# Fitting a nanobody to a bacterial RNA-binding protein

The surface this nanobody covers has two parts: an exposed strand at the target's N terminus, and the end of a neighboring helix with the loop that follows it. The target is an RNA-binding protein from Bacillota, or possibly one domain of it.

Target sequence: MIKLTSPYITLGQLLKLTDWIASGGEAKSAVKTLKILINGLPDDRRGRKIYPGDTVIIEDKTYSIGQ

Starting nanobody: EVQLVESGGGLVQPGGSLRLSCAASGRTFSNDTMAWYRQAPGKGRELVAGIVGNIAILYADSVKGRFTISRDNAKNTLYLQMNSLRPEDTAVYYCAANDRNWKRWGITRVESYQYWGQGTLVTVSS

The predicted pose of the binder on its target:
């Protein structure tokens, strides 16, 4: 479970937080190779804003986003 | 010299509560990543909960809903409130911290943390 202390987090920040990537440059590359669903829809934009109430699936792992 | 000192561990019955503290000195960690890890006998260290700057808090699935991580920046201290304790929570609990310049690894990996406390033992048993 991930609890935001900011209004939102970007997909790139989430990938770093959860150890799917190590850096911002890697985020561009890794996002294109990972299967990512946001609220059930494919979305691989590293700048995509993720808000409380969203569900993010990266490969086979599910992250519930709260506040 | 940076130091992290944990306290608050002890023996508690199943269903009980404990509050761990990690007093940091030598520098301020108010915008840095800090975390609690634990290590049971014969096992590796595992993330319990982490605070990532002013952005997010992450909990391991095994503790969500029971444990609460918090930070008091004025006291430079990290806390872990542990409720509804179970025998499987028995472990040495470690405080860990990383400054913002450590970018090689993800923020949830043991290798990403530069500073570690010596640990405080929590035993949950009848």

Numbering is sequential along each chain rather than by an antibody scheme, and residues belong to the binder unless marked as the target's. All structures are computed, and every change in binding is a prediction rather than a measurement.

At the start, CDR2 pairs with the target's strand: the backbones of I55, I57 and Y59 hydrogen-bond to those of target T5, K3 and M1. V52 and I107 rest against target L17, while CDR3 residues 106 to 109 gather around target D19.

## 1. I57Y + I107V

I57Y + I107V is evaluated for its effect on binding, and the prediction is unfavorable. Y57 keeps the strand pairing and adds contact with target K3, while the shorter V107 still reaches target L17 and D19. These contacts do not explain the loss. The starting design remains the incumbent.

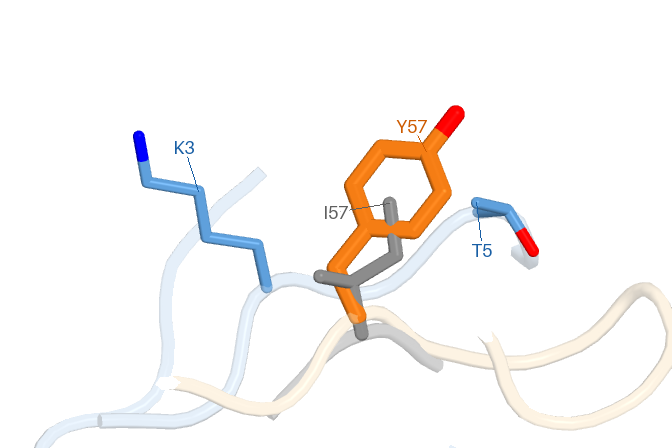
I57Y beside target K3 and T5, with the old side chain gray, the new one orange and target residues blue. These views use one predicted model apiece and draw its polar contacts as dashes; some don't hold up in repeat predictions, and the text doesn't count them.

## 2. I55R + L58I

With I55R + L58I in place, the target is predicted to be engaged far worse than by the incumbent. I55 and L58 ordinarily lie against target I9 and I2, and the variant cannot be placed reliably. A charge beside a nonpolar partner may be costly, as may the altered branching at 58.

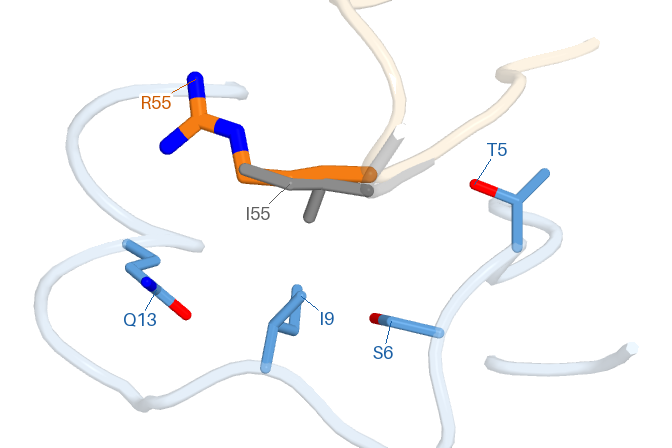
I55R with target T5, S6, I9 and Q13.

## 3. I57E + I107L

The I57E + I107L variant is assessed next, and its predicted binding is stronger than the incumbent's. E57 retains the strand pairing and now touches target K3, where opposite charges may help, although no salt bridge appears. L107 trades packing against target L17 for a backbone hydrogen bond to it, and I55 gains a bond to target S6. Either substitution could be responsible, and both carry forward.

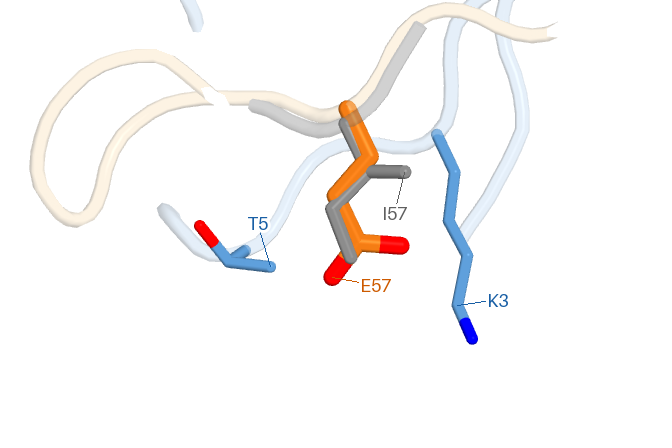
I57E beside target K3 and T5.

## 4. I55L + E57D + G106L + S112I

Given I55L + E57D + G106L + S112I, the design is expected to fall far short of the incumbent. No dependable complex emerges. Isoleucine cannot reproduce a serine hydroxyl's bond to target D19, and leucine at 106 may crowd the helix end that glycine only grazes.

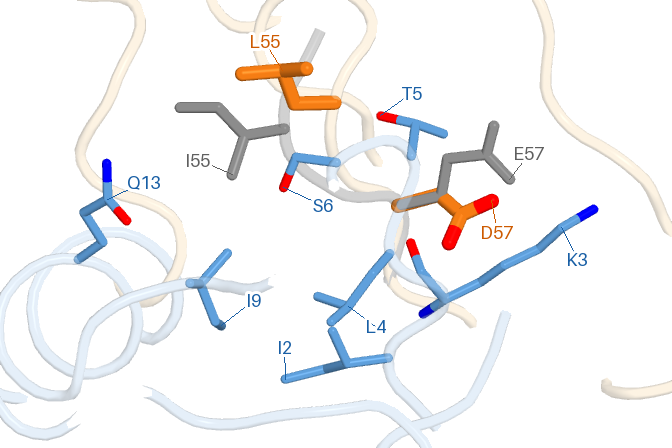
I55L and E57D laid onto the earlier design's pose, near target K3, T5 and I9.

## 5. V52Y + E57A + Y59F + T108R

The binder bearing V52Y + E57A + Y59F + T108R is predicted to underperform the incumbent. Y52 makes fuller contact with target L17, and F59 preserves the contacts of tyrosine. However, A57 stops packing against target K3 and T5, and R108 loses threonine's side-chain hydrogen bonds to target T18 and D19. Those losses plausibly outweigh the added packing.

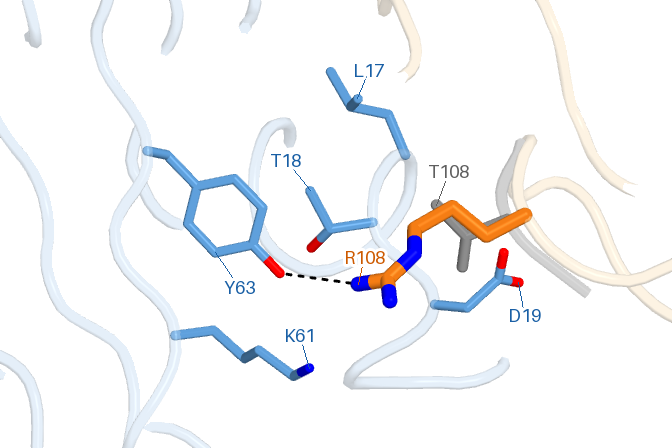
T108R with target L17, T18 and D19.

## 6. W105G + L107I + T108S + R109D

For W105G + L107I + T108S + R109D, the computed effect on binding is strongly unfavorable. The model finds no convincing arrangement, so only the old contacts offer clues. Glycine removes the ring that lies on target K16, and D109 brings a negative charge to a position touching target D19.

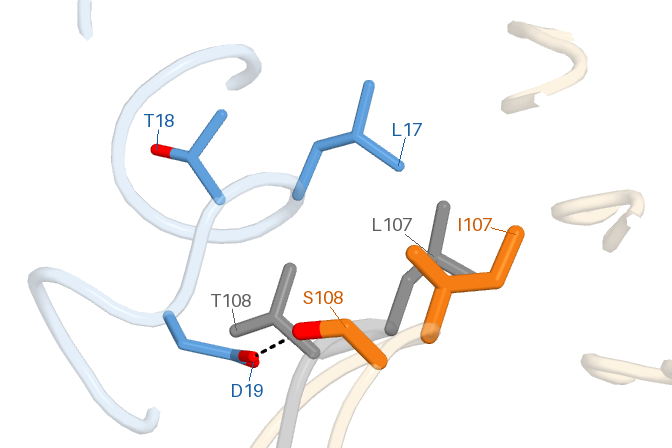
T108S and L107I near target L17, T18 and D19.

## 7. I55V + S112K

With I55V + S112K in place, the target is predicted to be engaged about as well as by the incumbent. V55 still meets target I9 but loses its bonds to target S6, and A56 loses one to target T5. K112 replaces a hydrogen bond to target D19 with a salt bridge. Gains and losses may cancel, and the incumbent stays.

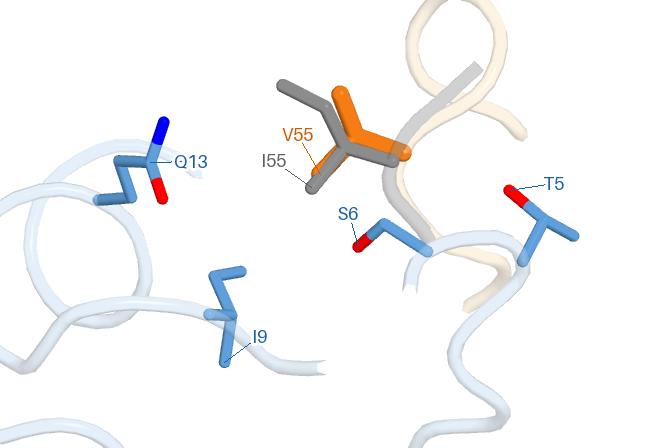
I55V with target T5, S6, I9 and Q13.

## 8. A56S + R109K

Here the variant is A56S + R109K, and its modelled binding is far weaker than the incumbent's. In the incumbent, A56 bonds to target T5 through its backbone, while R109 both bonds to and leans on target D19. Both substitutions look conservative, yet the variant has no trustworthy pose, and the cause is unresolved.

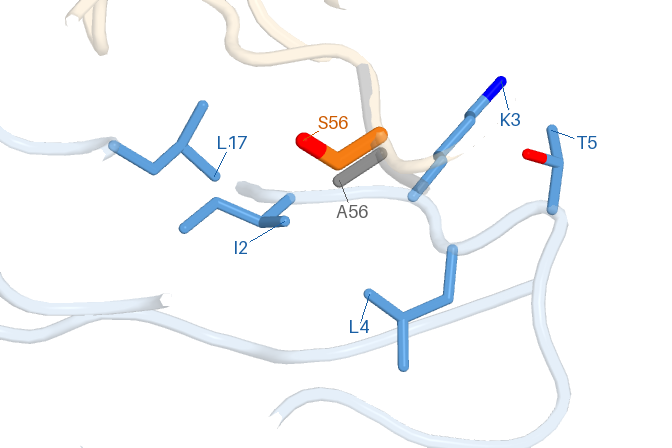
A56S among target I2, K3, L4, T5 and L17.

## 9. W105Y + G106A + T108L + R109Y

Given W105Y + G106A + T108L + R109Y, binding is expected to fall well below the incumbent's. All four positions lie in the segment facing target K16 through D19. The new geometry is uncertain, but leucine lacks the hydroxyl through which T108 bonds to the target, a likely contributor to the large loss.

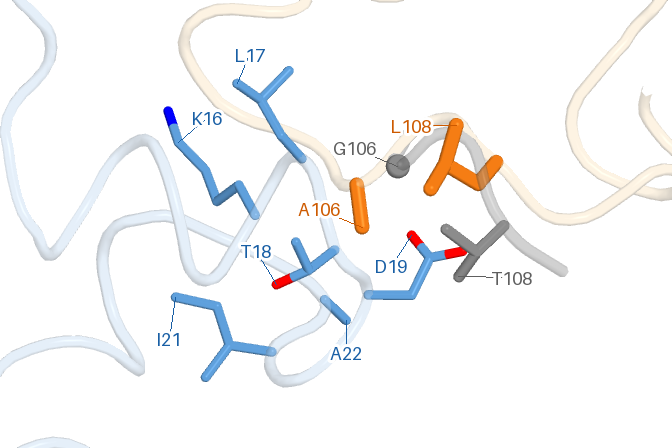
T108L and G106A near target K16, L17, T18 and D19.

## 10. Y59T + L107S + T108V + S112N

The binder bearing Y59T + L107S + T108V + S112N is predicted to underperform the incumbent badly, with no well-defined placement. Valine mimics threonine's shape at 108 but cannot form its side-chain hydrogen bonds. Removing the Y59 ring from target M1 and K3 may also weaken the other half of the interface.

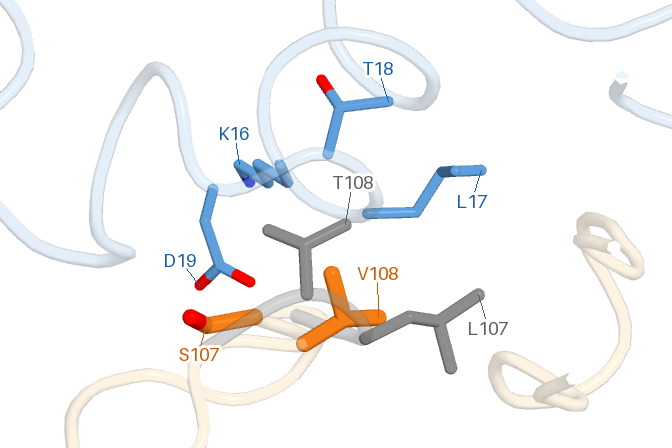
T108V and L107S laid onto the earlier design's pose, beside target K16, L17, T18 and D19.

## 11. V52F + R104Y

V52F + R104Y is evaluated against the incumbent, and the predicted effect is favorable. Valine scarcely reaches target L17, whereas F52 settles against it. L58 now meets that residue too, A56 contacts target L4, and G106 bonds to target D19. Position 104 gives up a salt bridge to target D19, and T108 loses its bond to target T18. Better nonpolar packing may more than repay these losses, though neither substitution is tested alone. Both carry forward.

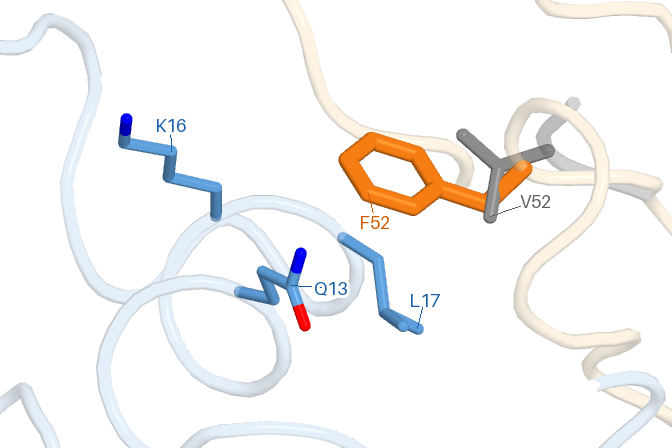
V52F beside target Q13, K16 and L17.

## 12. W105G + T108H

With W105G + T108H in place, modelled engagement is far worse than the new incumbent's. G105 gives up most of tryptophan's contact with target K16. H108 still hydrogen-bonds to target D19 but no longer sits against target T18, suggesting that fit matters here as well as polarity.

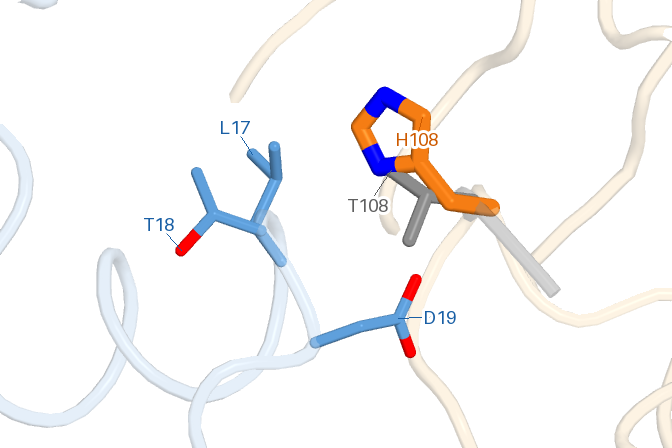
T108H with target L17, T18 and D19.

## 13. N54T + E57R + L58I + R109T

The N54T + E57R + L58I + R109T variant has much weaker predicted binding than the incumbent. T54 keeps the backbone bond to target T5, and T109 stays in contact with target D19. R57 loses packing against target K3, possibly through charge repulsion, and I58 no longer reaches target L17.

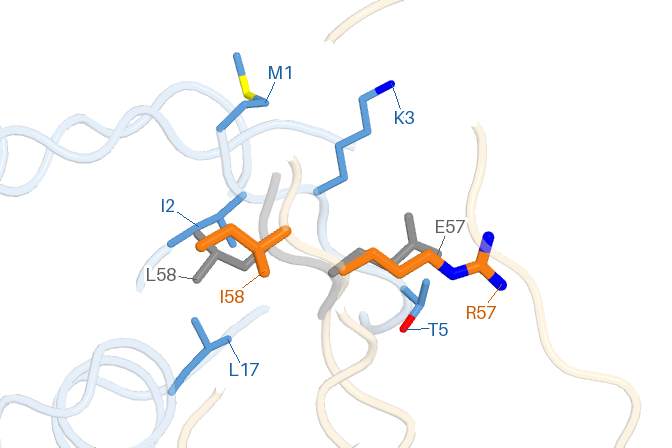
E57R and L58I near target I2, K3, T5 and L17.

## 14. E57V + L58M + T108S + R109D

Given E57V + L58M + T108S + R109D, the design is expected to trail the incumbent by a wide margin. M58 preserves leucine's contacts, but V57 loses target T5, and S108 only brushes target T18 and D19. D109 forms a salt bridge with target K28 while sitting close to the like-charged target D19. The disturbed grip on that aspartate probably matters more than the new bridge.

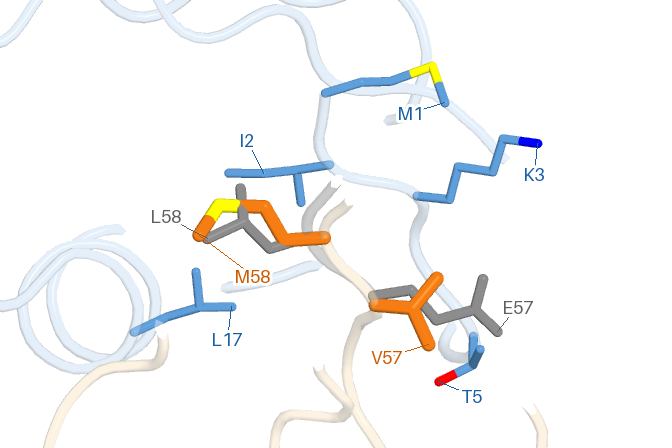
E57V and L58M near target I2, K3, T5 and L17.

## 15. F29L + T108H

The binder bearing F29L + T108H is predicted to perform far worse than the incumbent. Position 29, in CDR1, has no persistent target contact before or after. H108 loses both the packing against target T18 and the side-chain bond to target D19. T108H is thus the likelier cause, although an indirect effect of F29L cannot be excluded.

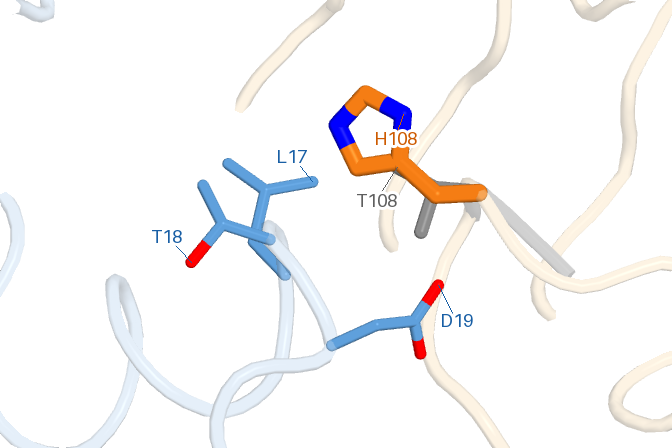
T108H beside target L17, T18 and D19.

## 16. L58F + W102R + W105G + L107I

L58F + W102R + W105G + L107I is evaluated for its effect on binding, and the prediction is favorable. The substituted positions show little reason why: F58 only skims target M1 and I2, R102 has no stable contact, G105 loses target K16, and I107 keeps leucine's contacts.

The gains lie elsewhere, as F52 reaches target K16, K103 meets target A22, and Y104 lies against target D19. Removing the tryptophans may let CDR3 resettle. W105G also appears in designs 6 and 12, but both of those replace T108. All four substitutions carry forward, with no individual credit assignable.

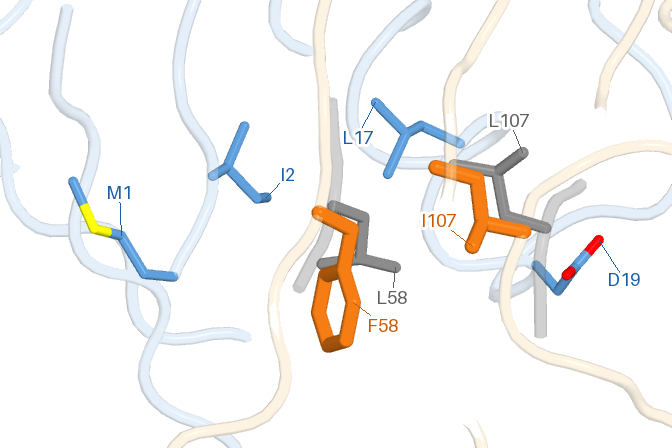
L107I and L58F with target M1, I2, L17 and D19.

## The resulting binder

Design 16 is the best overall and is predicted to bind far better than the start. It carries V52F + E57 in place of I57, together with L58F + W102R + R104Y + W105G. Position 107 has returned to isoleucine.

Final sequence: EVQLVESGGGLVQPGGSLRLSCAASGRTFSNDTMAWYRQAPGKGRELVAGIFGNIAEFYADSVKGRFTISRDNAKNTLYLQMNSLRPEDTAVYYCAANDRNRKYGGITRVESYQYWGQGTLVTVSS

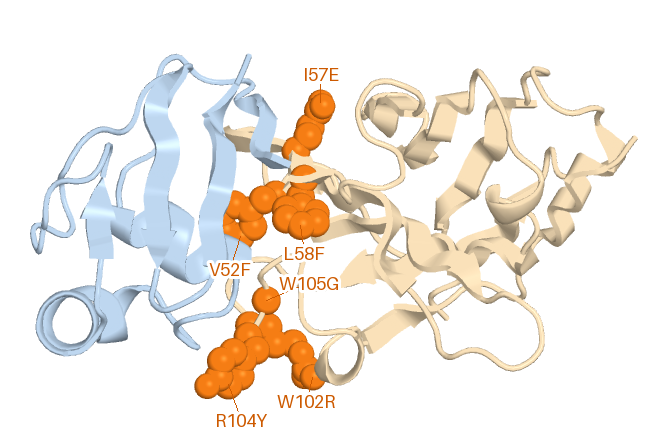
The final complex, with the target pale blue, the binder pale orange and side chains that differ from the start as orange spheres.

## What this target wants

Along the target's N terminus, the predictions favor backbone pairing through binder positions 55, 57 and 59. They point to isoleucine, or perhaps valine, at 55 against target I9, alanine at 56, glutamate at 57 near target K3 and T5, and an aromatic ring at 59. At the helix, they favor phenylalanine at 52 and isoleucine or leucine at 107, both beside target L17.

Around target D19, the favored designs keep G106, T108 and R109. Threonine supplies a hydroxyl for that aspartate and a compact fit against target T18. Every design replacing T108 or R109 is predicted to bind less well, even with conservative replacements, though always alongside other substitutions. The predictions also argue against arginine at 55 or 57, added bulk at 106, and an acidic side chain next to target D19.